Side-chain changes in a minibinder against an Lrp/AsnC family regulator

The target is an Lrp/AsnC family transcriptional regulator from Actinomycetes.

Target sequence, possibly a single domain: MAGLDETDLRILAELRADGRLSMRALAERVHVSRAGCYSRVERLHRDGVITGYTAVTDPRKVGKGLAAYVYLKVRQNSWRAVRAALNHIDEIEHGALVSGENDLIIFVRTADADSLRDLVFERLQTMDDVVSTQTVLVFDEL

Starting binder sequence: MERPRQLVLDLLREGAFVAIVVNYDKEKRPPYGVEALARKLRTERARRDLRELQAEIKDLNTRDEVWGVAEAAVEAWDQWKAEEAAQ

All structures and binding effects described here come from computation, and none has been measured.

The first variant makes the change N23H in the starting binder, our initial template. N23, on the first strand, hydrogen bonds to target Q134. The variant scores level with the template and is not kept. Histidine rests against Q134 without the hydrogen bond, which suggests that bond is dispensable.

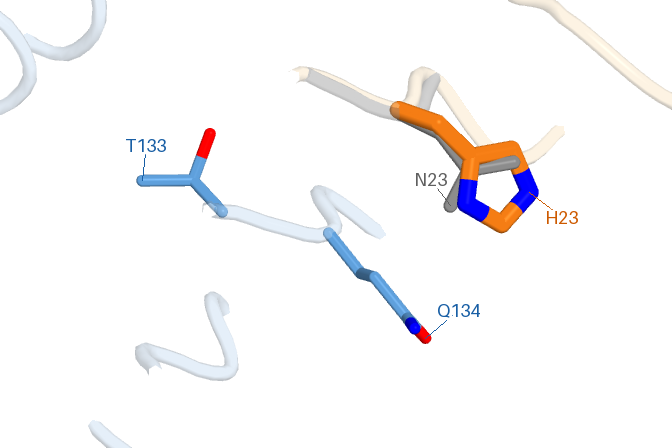
N23H beside target T133 and Q134, with the old side chain gray, the new one orange and target residues blue. Here and below, any dashes link polar atoms that lie close in one sampled model; some don't hold up in repeat predictions, and the text doesn't count them.

Y24W changes the next residue, which lies against target Q125 and pairs its backbone with T133. This variant outperforms the template in silico and replaces it. Tryptophan keeps both interactions and also touches target V130, V131, S132 and T133. The broader ring may fit this surface better, though contacts also shift elsewhere, including a new salt bridge from binder R63 to target E122.

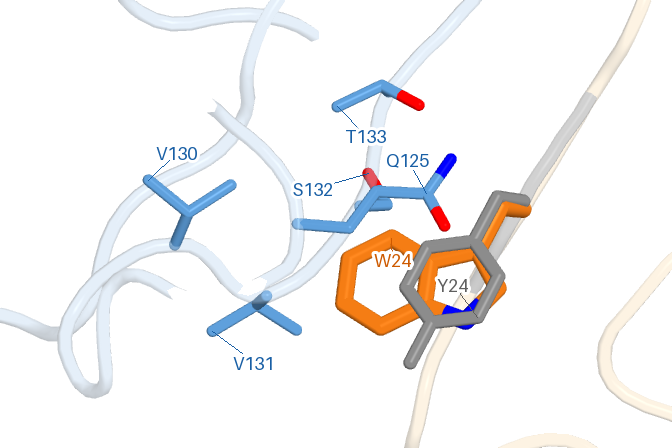
Y24W with target Q125 and V130 through T133.

On the third helix, R63M replaces that arginine, which also touches target F121 and sits near the like-charged R117. The variant scores far below the template and is dropped. No reliable bound arrangement is predicted. Arginine's charge or polar reach may matter, but there are no new contacts to check this against.

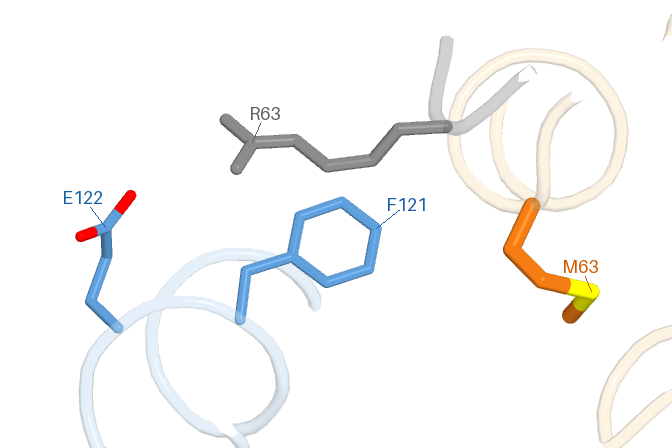
R63M laid onto the template's pose, with target F121 and E122.

One turn along, W67D replaces a tryptophan that contacts target L116, R117, F121 and T135 and hydrogen bonds to the backbone of A113. It underperforms badly in silico, so W67 stays. The binder cannot be placed with confidence, probably because a small, charged side chain cannot cover this largely hydrophobic patch.

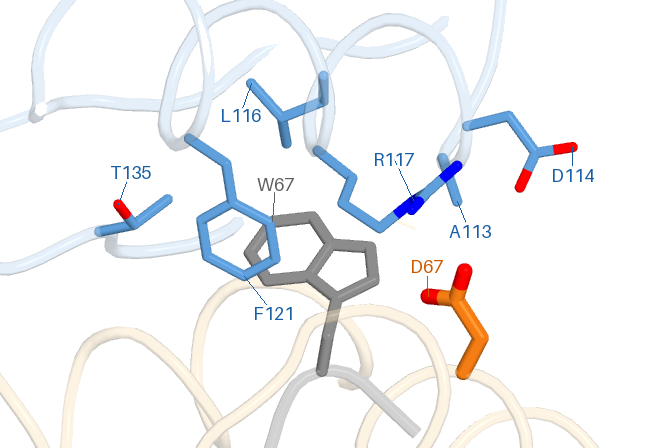
W67D laid onto the template's pose, with target A113, D114, L116, R117, F121 and T135.

W24D swaps out the ring lying across target Q125 and V130 through T133. The two designs score about the same, and the template stands. Aspartate keeps the backbone pairing with T133, while binder residues 24 and 26 both gain hydrogen bonds to target Q125. These may offset the lost packing.

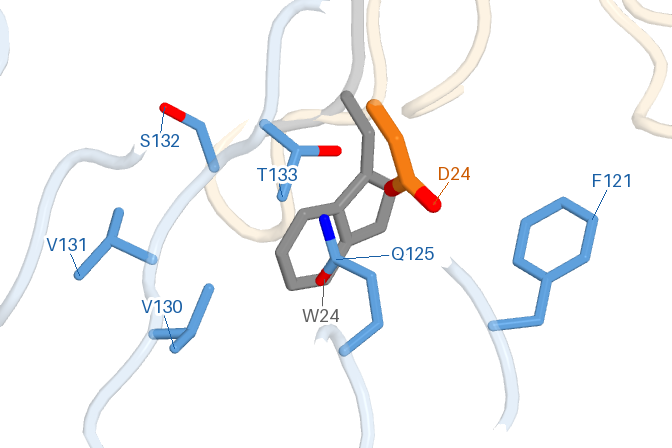
W24D with target F121, Q125 and V130 through T133.

E71D shortens a third-helix residue that sits close to the negative charge of target D114. It scores on a par with the template, which keeps E71. Aspartate is still near D114, so any repulsion presumably persists.

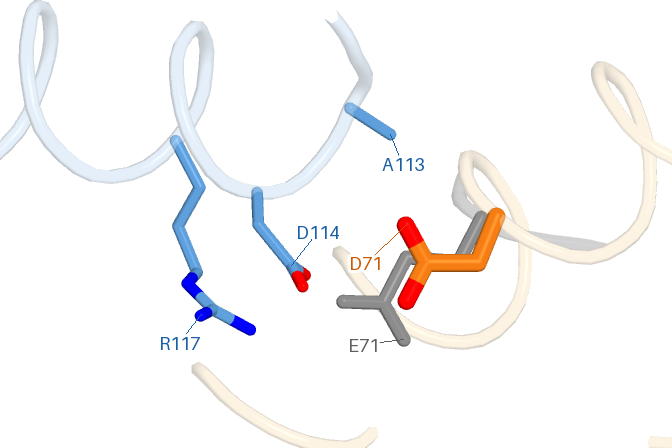
E71D with target A113, D114 and R117.

V22S alters a first-strand residue whose backbone pairs with target T135. This one scores far below the template and is discarded. It yields no dependable model of the complex. Serine could make the same backbone bond, so the likely cost is lost hydrophobic bulk or a weaker tendency to form a strand.

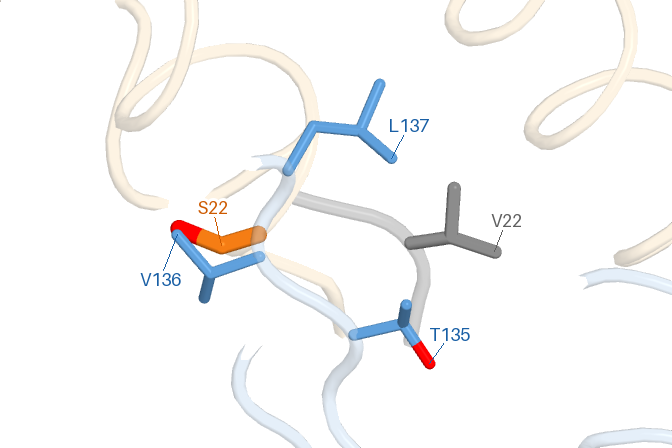
V22S laid onto the template's pose, with target T135, V136 and L137.

W24R puts a positive charge in place of the ring covering target Q125 and V130 through T133. In silico it underperforms by a wide margin, and W24 stays. Arginine hydrogen bonds to Q125 and keeps the backbone pairing, but loses the packing along the target strand. Aspartate loses that too without penalty, so arginine's charge or length may be responsible. The contacts alone do not settle it.

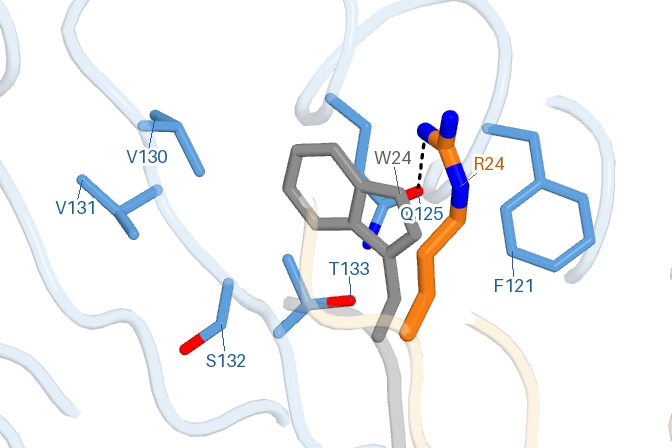
W24R with target F121, Q125 and V130 through T133.

A19I enlarges a first-strand residue that only grazes target F139. The variant scores above the template and takes its place. Isoleucine merely brushes target V136, so direct contact explains little. Its branched side chain may steady the binder's strand. The salt bridge from binder R63 to target E122 disappears here, which argues that this bridge alone does not explain the R63M result.

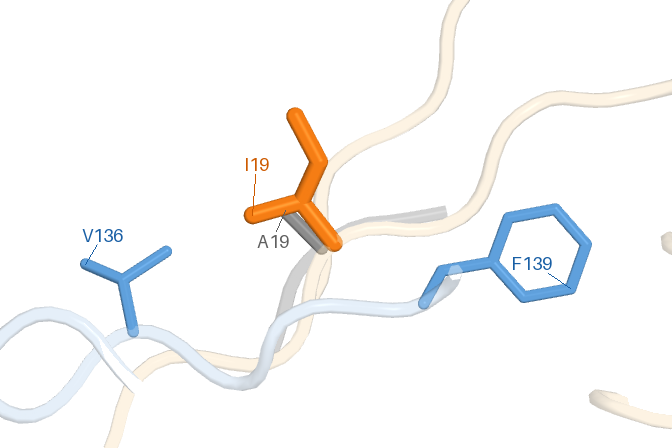
A19I with target V136 and F139.

On the second strand, Y32T replaces a tyrosine that hydrogen bonds to target Q125. The result is about even, and the change is not carried forward. Threonine makes no consistent contact with the target, so that bond appears to add little.

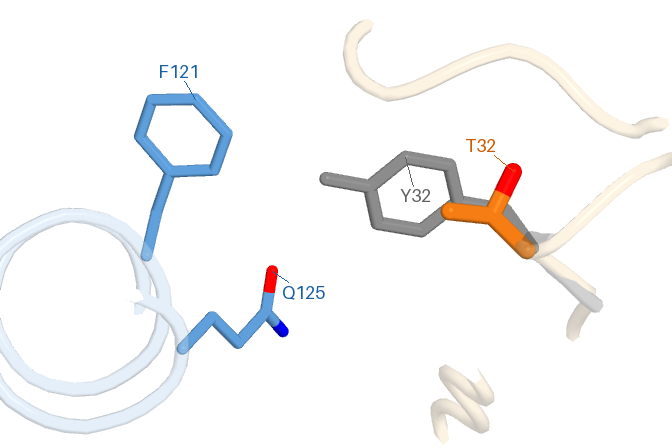
Y32T with target F121 and Q125.

W24Q puts a neutral amide where tryptophan meets target Q125 and V130 through T133. It scores below the template and is set aside. Glutamine hydrogen bonds to Q125 and retains the backbone pairing but gives up the wider packing. Perhaps long, flexible polar side chains compensate for the ring less well than short aspartate does.

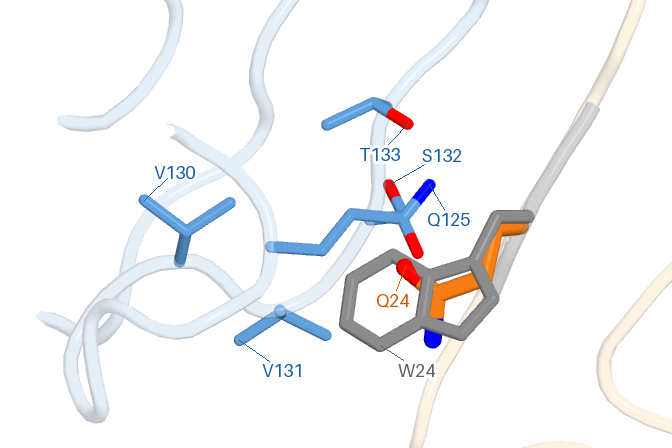
W24Q with target Q125 and V130 through T133.

A70F adds a ring on the third helix, where alanine just reaches target L137. The variant roughly ties with the template, so A70 remains. Phenylalanine contacts target L116, T135, V136 and L137, but binder I20 loses its packing against L137 and binder W67 loses target V120. The added bulk seems to trade one set of contacts for another.

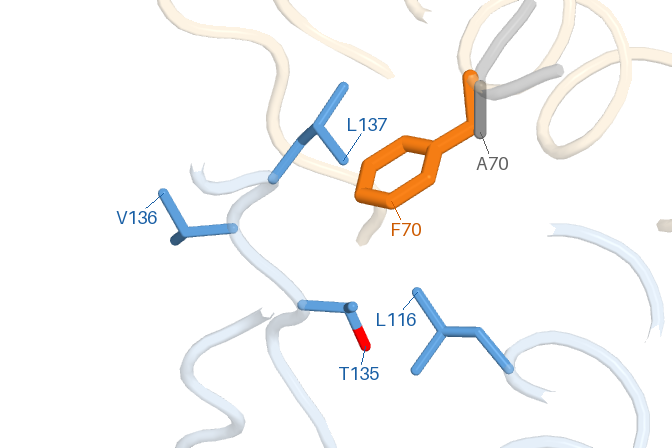
A70F with target L116, T135, V136 and L137.

V21Y changes a first-strand valine resting on target Q134 and V136. It scores neither clearly above nor below the template and is left out. Tyrosine touches the same residues, so its extra size apparently finds nothing more to grip.

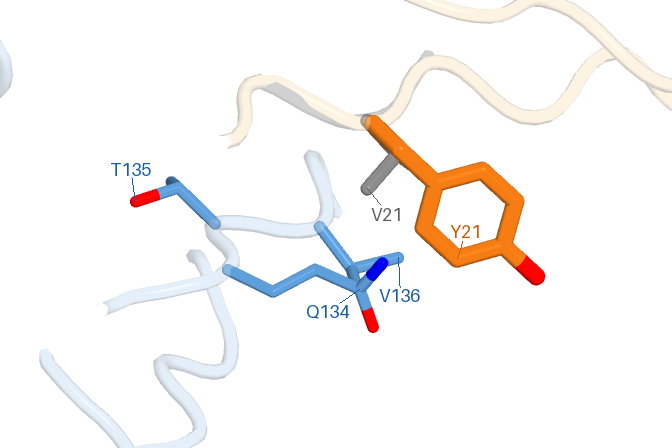
V21Y with target Q134, T135 and V136.

K26E reverses a charge in the loop after the first strand. The lysine hydrogen bonds to the backbone of target D128 and V130, and both touches and pairs its backbone with V131. Performance in silico is essentially unchanged, and K26 stays. Glutamate keeps the V131 interactions and forms a salt bridge with target R75, which may make up for the lost hydrogen bonds.

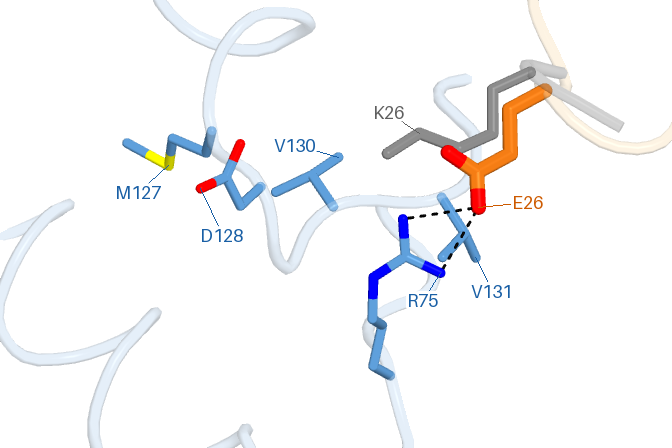
K26E with target R75, M127, D128, V130 and V131.

K26Q replaces the same lysine, with its bonds to target D128 and V130, by a neutral residue. It also scores level with the template and is not adopted. Glutamine retains only the V131 packing and backbone bond, suggesting that neither charge is needed here.

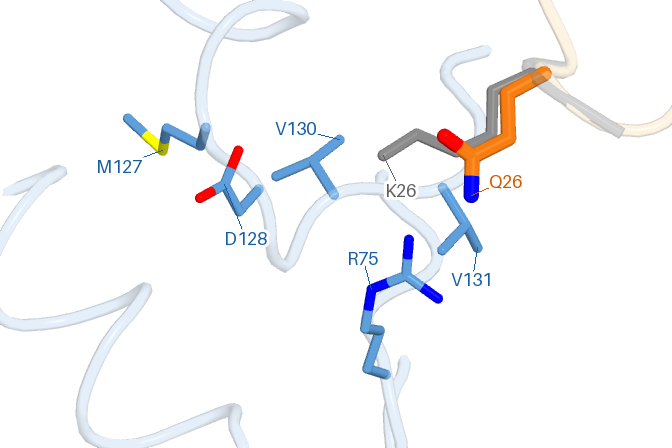
K26Q with target R75, M127, D128, V130 and V131.

D25N neutralizes a first-strand residue lying against target S132. The variant matches the template, which stays as it is. Asparagine makes the same contact, so the charge seems unimportant.

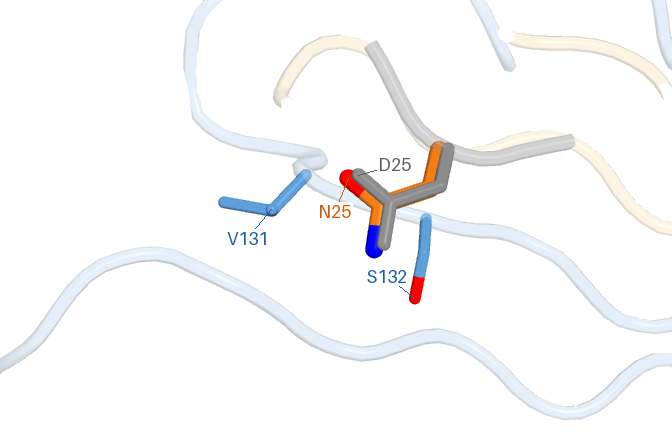
D25N with target V131 and S132.

V22Y places an aromatic ring at the position whose backbone pairs with target T135. It scores about as well as the template, and V22 is retained. Tyrosine keeps the pairing and adds packing against target T135 and L137, while binder W67 loses contact with target V120 and T135. Taken with V22S, this suggests the position needs a fairly hydrophobic, strand-favoring residue, with some freedom in size.

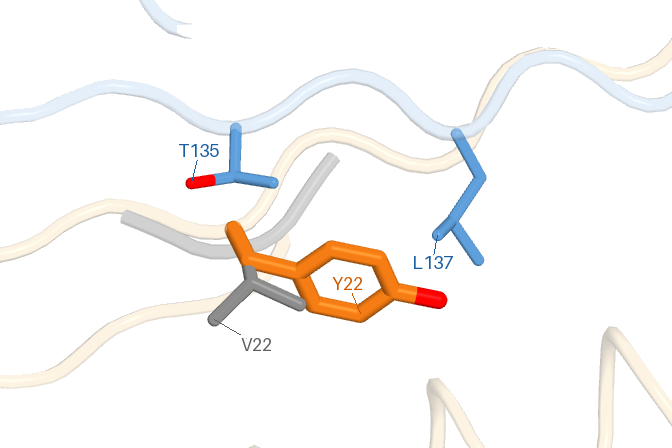
V22Y with target T135 and L137.

On the first helix, L12F replaces a leucine that touches target F139. The variant outperforms the template in silico and is kept. Phenylalanine meets the same residue, and binder A70 now settles against target L137. Contact between the aromatic rings may give a snugger fit.

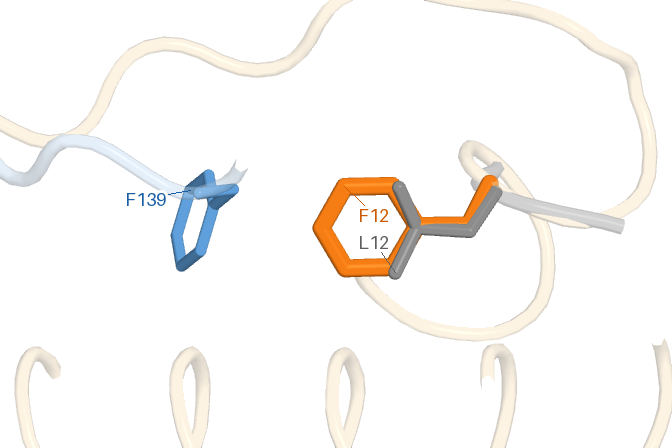
L12F with target F139.

The best design overall carries L12F, A19I and Y24W. It scores far above the starting binder, and its interface is predicted with confidence.

Final sequence: MERPRQLVLDLFREGAFVIIVVNWDKEKRPPYGVEALARKLRTERARRDLRELQAEIKDLNTRDEVWGVAEAAVEAWDQWKAEEAAQ

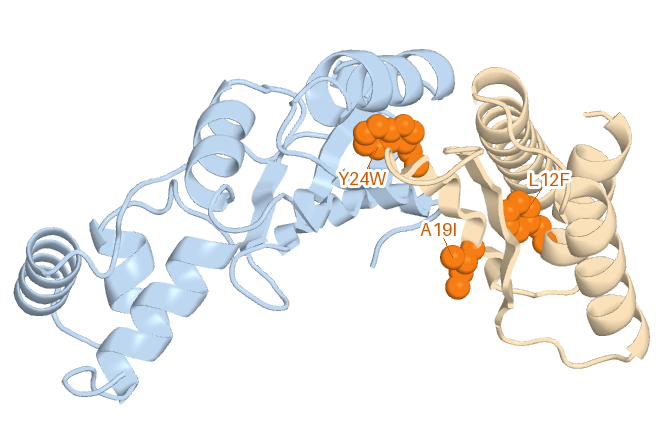
The whole final complex, with the target pale blue, the binder pale orange and the side chains that differ from the start as orange spheres.

Against this target, the predictions favor a binder strand whose backbone at positions 20, 22 and 24 pairs with target L137, T135 and T133, with loop residue 26 continuing to V131. Strand-favoring side chains seem to support it: isoleucine at binder position 19, and valine or tyrosine at 22. Tryptophan is favored at 24, although aspartate does about as well. On the binder's helices, the predictions favor phenylalanine at 12 against target F139, arginine at 63 beside target F121, and tryptophan at 67 over target L116, R117, V120 and T135.

Binder positions 21, 23, 25, 26, 32, 70 and 71 tolerate the changes tried, without a predicted gain. The choices to avoid, because they are expected to weaken binding, are serine at 22, arginine or glutamine at 24, methionine at 63 and aspartate at 67.